Engineer: An isoleucine on one helix sits in the middle of this site, on the chromosome partitioning protein ParA from Stenotrophomonas. Our binder is a nanobody, numbered sequentially along its chain.

The target sequence is MDTKLTRAELNDRLDDLKARAAIIAKSSPAGEQAQEVAGEAEVLEQYVATQDHRYFHDQVEAIIRDAGMVEPEAGNE

The starting nanobody is EVQLQASGGGLVQAGGSLRLSCAASGRISGNYDSAWFRQAPGKEREFVTAISGDGDSTSYTDSVKGRFTISRDNAKNTVYLEMNSLKPEDTAVYYCATLVPSPSGGGVGKRKDLYWGQGTQVTVSS

Predicted starting complex, target first:
């Protein structure tokens, strides 16, 4: 069953997501990069404790932004 | 279940060369993106270089441009890192990583699985 991650364990998983983002930014087509990272974040979110959800989402957005990924046009539609 | 075997590390004098290999085995299908990371003692793991699954796109961190070359042999499922003009600051444990398309991919097949090899030590003496 699912034990929620501690903040420290979440940070370890976020470090792994950063590494994934770095690979994606350097090798995947620009139009798919942010969706690939977001898809992996959705899987990880299942294990994020309720008090860490805001932090988690902020970290994922920062990972995408720091990797230089092109964000989808959701804000203009 | 993909396994990555990194090899080729060792001790070399400054100015020397090494070639690292990262062989993938197991349930690997389609093109997969690969990269090398490194971690020096007391430092965070850092990106070194990446190569796209089809081999058409490569990138390098600034400190290794012109000295390191990434390449791949898809018939052998192996990625290579050729390291020339090595400097003591290149001393680190080098890790290879791959993103492999997942057979059970979520949504419209956008999931990829991240796999790491065990590290191989590179030591550059002055």
């Amino acid at each position: 069953m699912d034990t929620k991650l501690t903040r420290a364990e979440l940070n370890d998983r976020l470090d792994d997501l950063k590494a994934r983002a770095a690979i994606i930014a350097k090798s995947s087509p620009a139009g798919e990069q942010a969706q690939e990272v977001a898809g992996e974040a959705e899987v990880l979110e299942q294990y994020v404790a309720t008090q860490d959800h805001r932090y988690f989402h902020d970290q994922v957005e920062a990972i995408i932004r720091d990797a230089g990924m092109v964000e989808p046009e959701a804000g203009n539609e | 279940e993909v396994q990555l075997q990194a090899s080729g590390g060792g001790l070399v004098q400054a100015g020397g060369s090494l070639r690292l290999s990262c062989a993938a085995s197991g349930r690997i299908s389609g093109n997969y993106d690969s990269a090398w990371f490194r971690q020096a003692p007391g430092k965070e793991r850092e990106f070194v270089t990446a190569i796209s699954g089809d081999g058409d796109s490569t990138s390098y961190t600034d400190s290794v441009k012109g000295r390191f070359t990434i390449s791949r042999d898809n018939a052998k499922n192996t990625v290579y890192l050729e390291m020339n003009s090595l400097k003591p600051e290149d001393t680190a444990v080098y890790y290879c990583a791959t993103l492999v398309p997942s057979p059970s991919g979520g949504g419209v097949g956008k999931r990829k699985d991240l796999y790491w090899g065990q590290g191989t030590q590179v030591t550059v003496s002055s």

How do they meet?

Analyst: Nothing here has been made or assayed, so all structures and outcomes are predictions. That isoleucine is the target's Ile23, touched by the binder's Ala35, Phe37 and Leu99. Toward one end of the helix, the binder's Phe47 and CDR2 meet the target's Lys26. Toward the other, binder Trp116 meets Asp16 and Ala19. In CDR3, Arg111 forms a salt bridge with the target's Glu40.

Engineer: In the first round, does the Ser59Asp+Asp113Pro variant lose affinity for the target?

Analyst: Yes, a large loss is predicted. Ser59 in CDR2 rests against the target's Lys26, and Asp113 in CDR3 only grazes Arg20. With both replaced, no reliable binding arrangement emerges, and I can't divide the blame between them. The starting design remains the current lead.

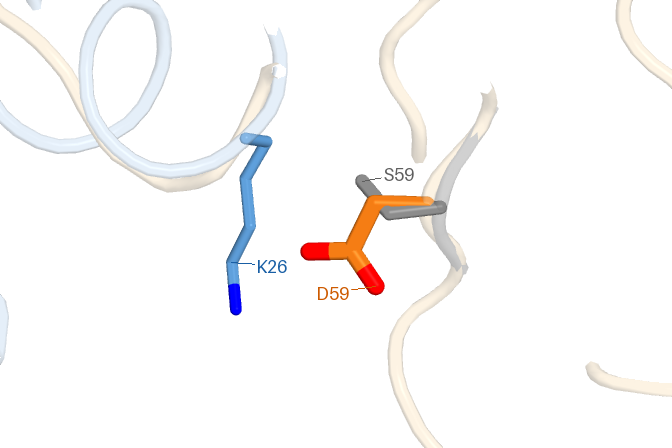
Ser59Asp overlaid on the earlier pose near Lys26, with the old side chain gray, the new one orange and target residues blue. Throughout, dashed lines are the polar contacts of just the one model drawn; the text goes by what most predictions agree on, which may be fewer bonds.

Engineer: Would Ser59Glu hurt how this binder sticks to the target?

Analyst: No, likely no real effect. Glutamate lies against the target's Lys26 as serine does, with no salt bridge despite the opposite charges. Elsewhere, binder Arg45 gains a hydrogen bond to the backbone of the target's Asp15, without evident benefit. We keep serine.

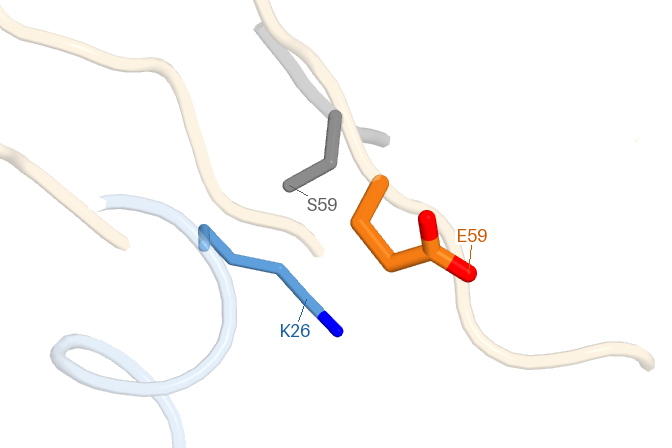
Ser59Glu beside the target's Lys26.

Engineer: How's binding affected by Ser104Pro?

Analyst: It isn't, really, in the prediction. Neither residue makes lasting contact with the target from this part of CDR3. Proline restricts the backbone, but that seems to matter little here, so the current lead stands.

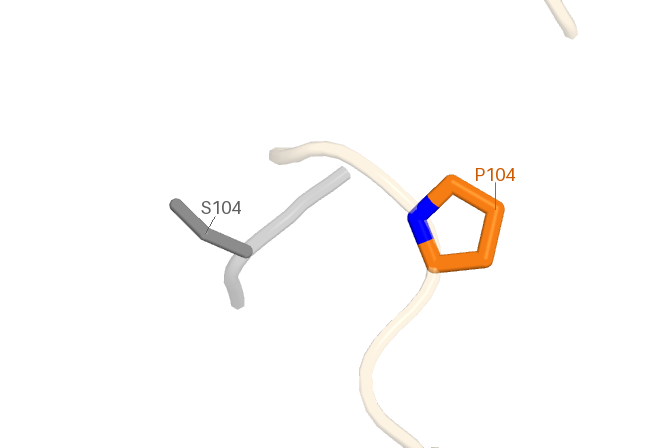
Ser104Pro with the old binder overlaid on the new pose, and no target residue near enough to draw.

Engineer: What's your verdict on Asp113Val: a help, a hindrance, or neither?

Analyst: A large predicted hindrance, so we drop it. Aspartate only brushes the target's Arg20, yet with valine the binder has no dependable placement. That slight contact doesn't explain the loss. Aspartate may support the shape of CDR3, or offer a favorable charge near the arginine.

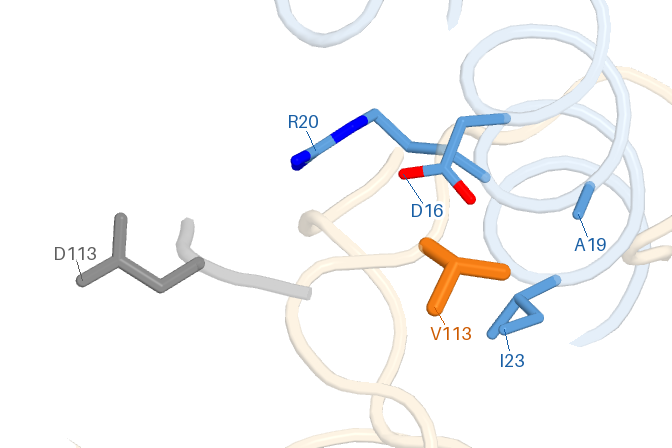
Asp113Val overlaid on the earlier pose, with the target's Asp16, Ala19, Arg20 and Ile23.

Engineer: What does Leu99Ser do to the binder's affinity?

Analyst: Lowers it, by the prediction. Leu99 in CDR3 nestles against the target's Arg20, Ile23 and Ile24, while the serine variant has no convincing pose. A small polar side chain probably leaves that greasy patch poorly covered. Leucine stays.

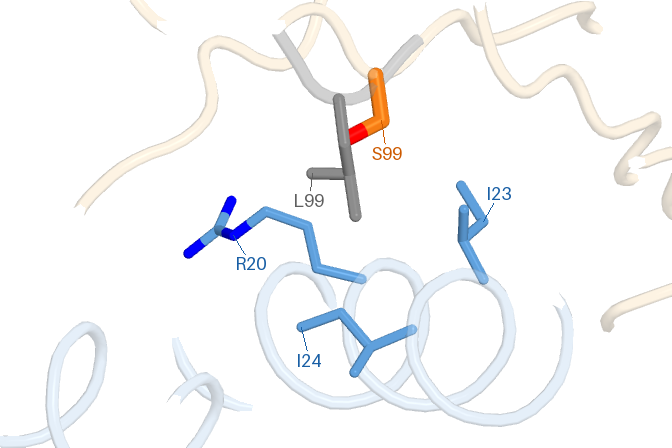
Leu99Ser with the target's Arg20, Ile23 and Ile24.

Engineer: Does the Ser57Gly variant lose affinity?

Analyst: No, predicted affinity is preserved. Ser57 in CDR2 hydrogen-bonds to the backbone of the target's Lys26, and glycine makes no consistent contact. That bond apparently contributes little, perhaps because water can replace it. The current lead is unchanged.

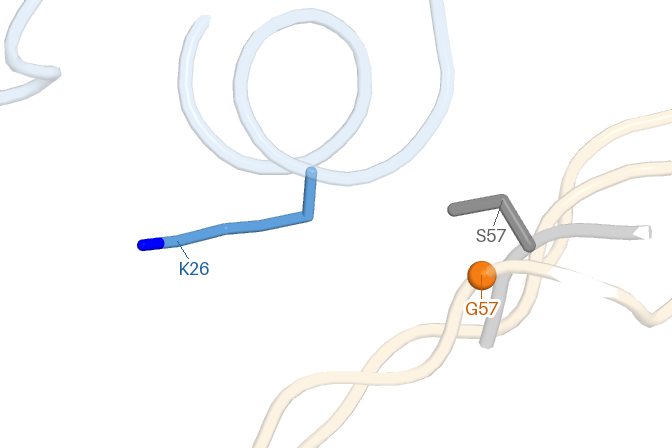
Ser57Gly near the target's Lys26.

Engineer: Would Leu99Phe hurt binding?

Analyst: Yes, it's predicted to hurt badly. Leucine's fit against the target's Arg20, Ile23 and Ile24 gives way to an uncertain pose. Phenylalanine is hydrophobic too, so greasiness alone seems insufficient: its broad, rigid ring may not fit. We leave it behind.

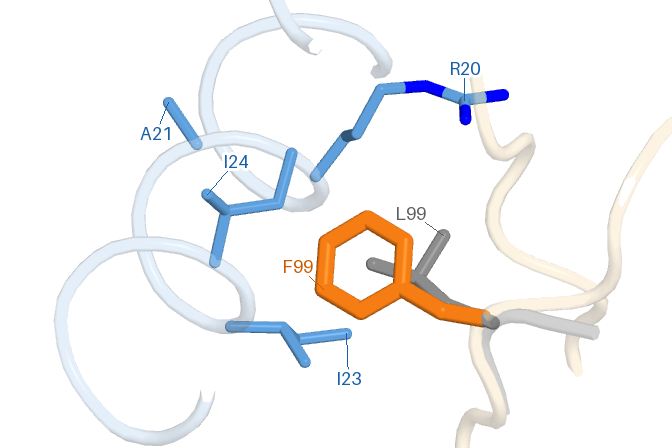
Leu99Phe overlaid on the earlier pose, with the target's Arg20, Ala21, Ile23 and Ile24.

Engineer: How's binding affected by Asp33Asn?

Analyst: Hardly at all, as modelled. Asp33 in CDR1 touches and hydrogen-bonds to the target's Ser27. Asparagine does both and adds a bond to Ser28. The negative charge therefore looks dispensable, but the extra bond brings no clear gain, so aspartate stays.

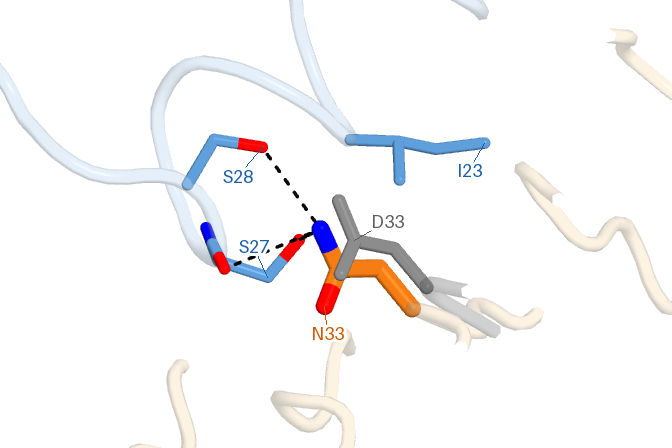
Asp33Asn with the target's Ile23, Ser27 and Ser28.

Engineer: Is Leu99Tyr a help, a hindrance, or neither?

Analyst: A major hindrance is expected, and it isn't kept. Again, leucine's contacts with the target's Arg20, Ile23 and Ile24 give way to no trustworthy pose. With serine and both rings faring worse, I infer that this spot needs a medium-sized aliphatic side chain.

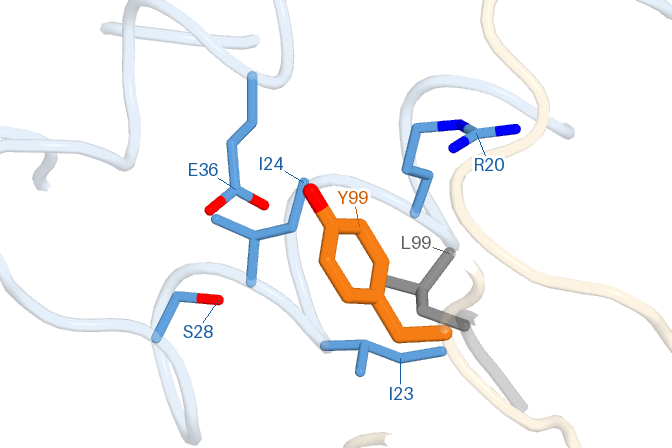
Leu99Tyr overlaid on the earlier pose, with the target's Arg20, Ile23, Ile24, Ser28 and Glu36.

Engineer: What does Ser59Gly do to affinity?

Analyst: Raises it greatly, in the prediction, and this becomes the current lead. Serine leans on the target's Lys26, whereas glycine scarcely reaches it, so the contacts don't explain the gain. Since glutamate is no better than serine, having no side chain may be what counts, perhaps by giving the lysine room or letting CDR2 adjust.

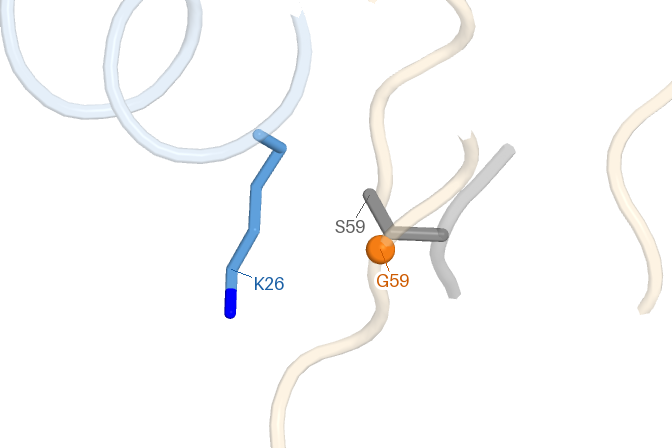
Ser59Gly beside the target's Lys26.

Engineer: With Gly59 in place, does the Asp113Tyr variant lose affinity?

Analyst: Yes, predicted affinity falls. Tyrosine skims the target's Arg20 just as aspartate does, and binder Ser57 loses its bond to the Lys26 backbone. That bond looked dispensable earlier, so it is a weak explanation. As with valine, aspartate's charge or its influence on the loop may be missed. We keep Asp113.

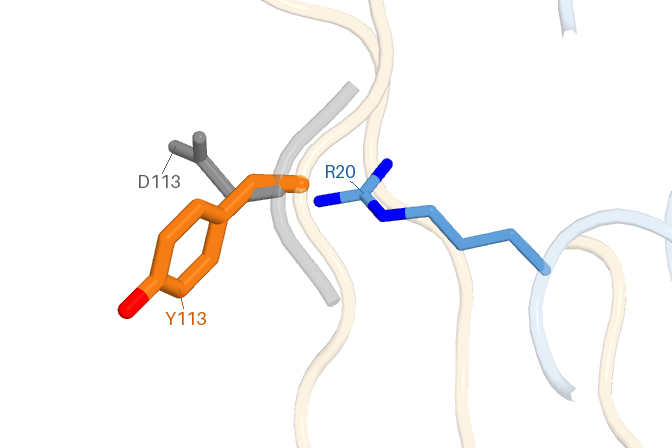
Asp113Tyr near the target's Arg20.

Engineer: Would Ser52Met hurt how the binder sticks?

Analyst: Yes, it's predicted to hurt a great deal. Both residues touch the target's Ser27 from CDR2. With methionine, though, binder Ser57 loses its bond to the Lys26 backbone, and binder Arg111 leaves Val43. The longer side chain may nudge the whole nanobody out of position, so serine stays.

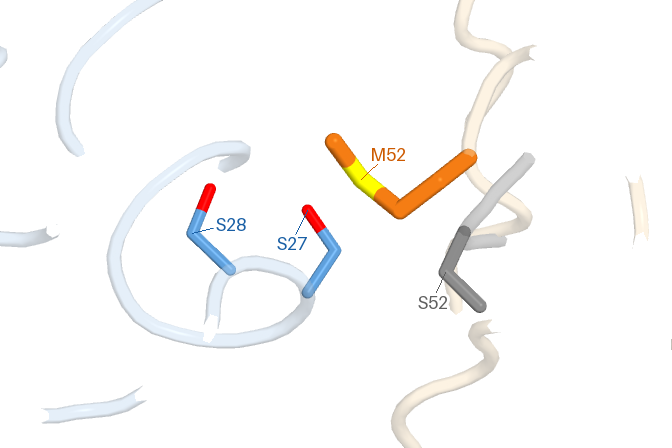
Ser52Met with the target's Ser27 and Ser28.

Engineer: How's binding affected by Lys112Asn?

Analyst: Negatively, as computed. Lys112 in CDR3 hydrogen-bonds through its backbone to the target's Arg20. Asparagine keeps that and adds bonds to Glu40, but neighboring binder Arg111 loses its salt bridge to the same glutamate. Those bonds probably don't make up for losing both the bridge and a positive charge near an acidic surface. The current lead stands.

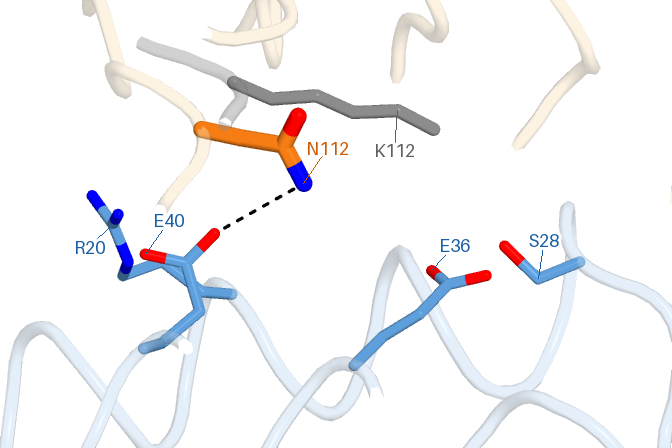
Lys112Asn with the target's Arg20, Ser28, Glu36 and Glu40.

Engineer: And your verdict on Ser52Leu?

Analyst: A severe predicted hindrance, so it's dropped. Leucine still touches the target's Ser27, but binder Asp33 loses both its contact and its hydrogen bond there, and binder Ser57 loses its bond to Lys26. Together with methionine, this suggests a tight, polar spot unsuited to bulky hydrophobic residues.

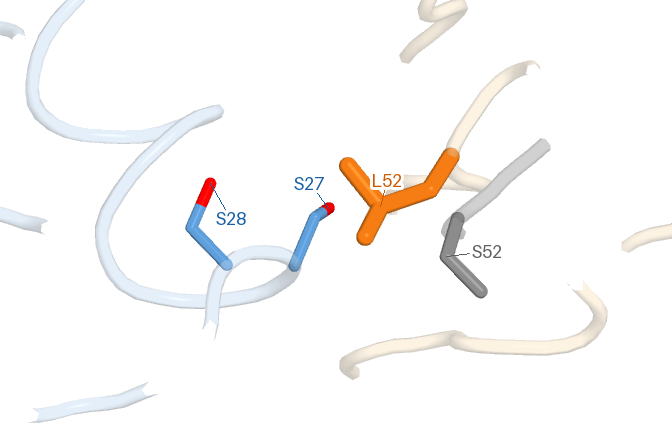
Ser52Leu with the target's Ser27 and Ser28.

Engineer: What does Leu114Ala do to affinity?

Analyst: Lowers it sharply, according to the prediction. Leu114 in CDR3 lies against the target's Asp16 and Arg20, and the alanine variant finds no reliable placement. Even charged residues have carbon stretches that a leucine can cover, and alanine is probably too short for that. Leu114 remains.

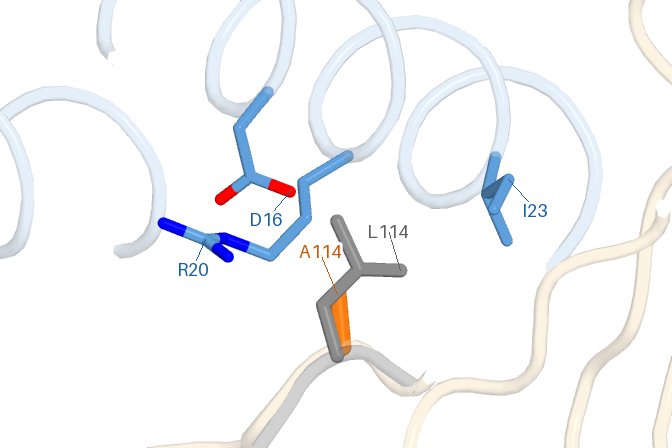
Leu114Ala with the target's Asp16, Arg20 and Ile23.

Engineer: Does the Ser57Arg variant lose affinity?

Analyst: No, it's predicted to gain affinity, and it becomes the current lead. Serine's bond to the target's Lys26 backbone goes, and arginine instead lies along Ser27, Ser28 and Pro29, where the helix runs into a loop. No salt bridge appears, so its reach probably matters more than its charge. That fits the glycine result: the old bond is expendable, and covering new surface seems to pay.

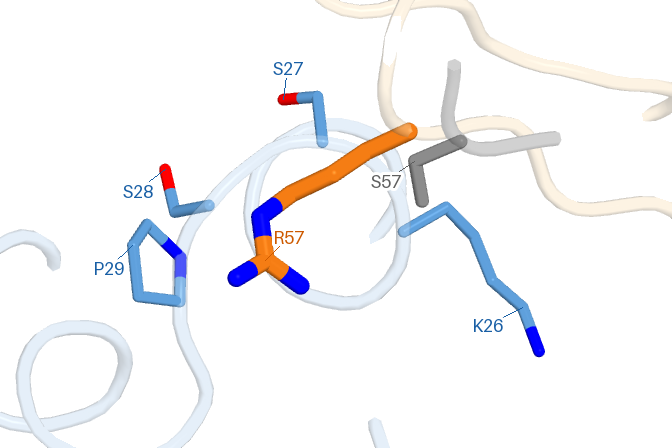
Ser57Arg with the target's Lys26, Ser27, Ser28 and Pro29.

Engineer: Would Gly109Pro+Lys112Arg hurt binding?

Analyst: No, it should help, by the prediction, and both substitutions are carried forward. In CDR3, Gly109 has no stable contact, while proline rests on the target's Gln35. In the current lead, Lys112 has its backbone bond to Arg20 and also a salt bridge with Glu36. Arginine keeps both and adds a hydrogen bond to the target's Ser28.

Elsewhere, binder Lys110 gains a salt bridge with Glu32 and a contact with Glu36, and binder Leu99 regains its contact with Arg20. Proline may steady the loop while arginine extends its hydrogen bonding, but neither is tried alone, so the credit belongs to the pair.

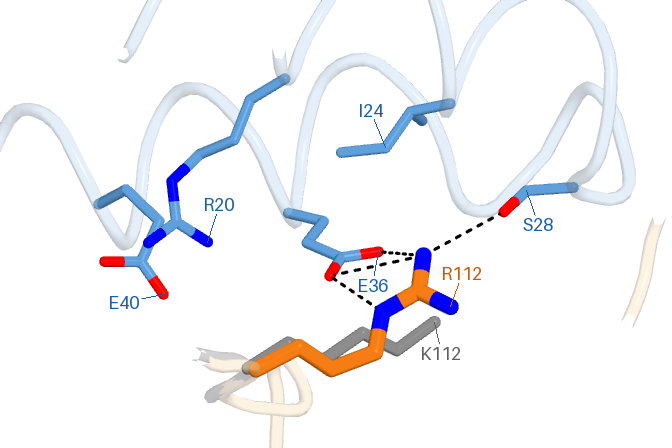
Lys112Arg with the target's Arg20, Ile24, Ser28, Glu36 and Glu40.

Engineer: Which design comes out best overall?

Analyst: The one carrying Ser57Arg+Ser59Gly+Gly109Pro+Lys112Arg. It is predicted to bind far better than the start, with a confidently modelled interface.

Its sequence is EVQLQASGGGLVQAGGSLRLSCAASGRISGNYDSAWFRQAPGKEREFVTAISGDGDRTGYTDSVKGRFTISRDNAKNTVYLEMNSLKPEDTAVYYCATLVPSPSGGGVPKRRDLYWGQGTQVTVSS

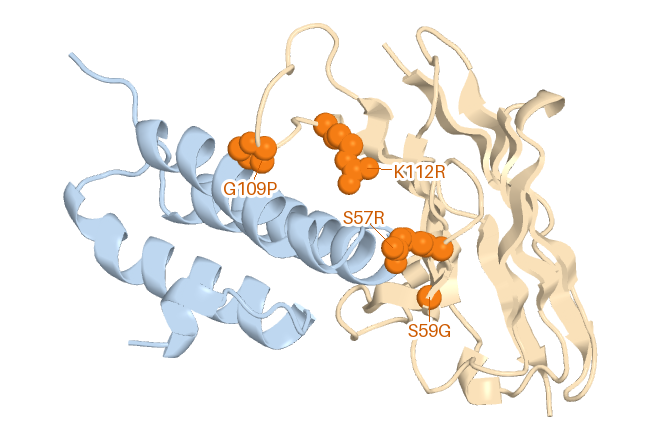
The whole final complex, with the target pale blue, the binder pale orange and side chains that differ from the start as orange spheres.

Engineer: So what does this target want from a binder?

Analyst: The predictions favor a snug hydrophobic cover over its helix. The binder's Ala35, Phe37, Ala50 and Leu99 surround the target's Ile23, with Phe47 on Ala22 and Lys26, and Trp116 on Ala19. Of these, only Leu99 is varied, and leucine beats both a small polar residue and aromatic rings. Binder Leu114, against the target's Asp16, also seems to need its length.

Near the target's Lys26 to Pro29, they favor glycine at binder position 59, a small serine at 52, a long arginine at 57, and either aspartate or asparagine at 33. Facing the target's Glu32, Glu36 and Glu40, the favored design offers positive side chains at binder positions 110, 112 and 111 respectively, with Pro109 against Gln35.

They argue against bulky hydrophobic residues at binder position 52, trading the positive charge at 112 for asparagine, and replacing Asp113, however slight its contact looks. Extra hydrogen bonds alone are a poor guide here, since several variants gain them with no predicted improvement.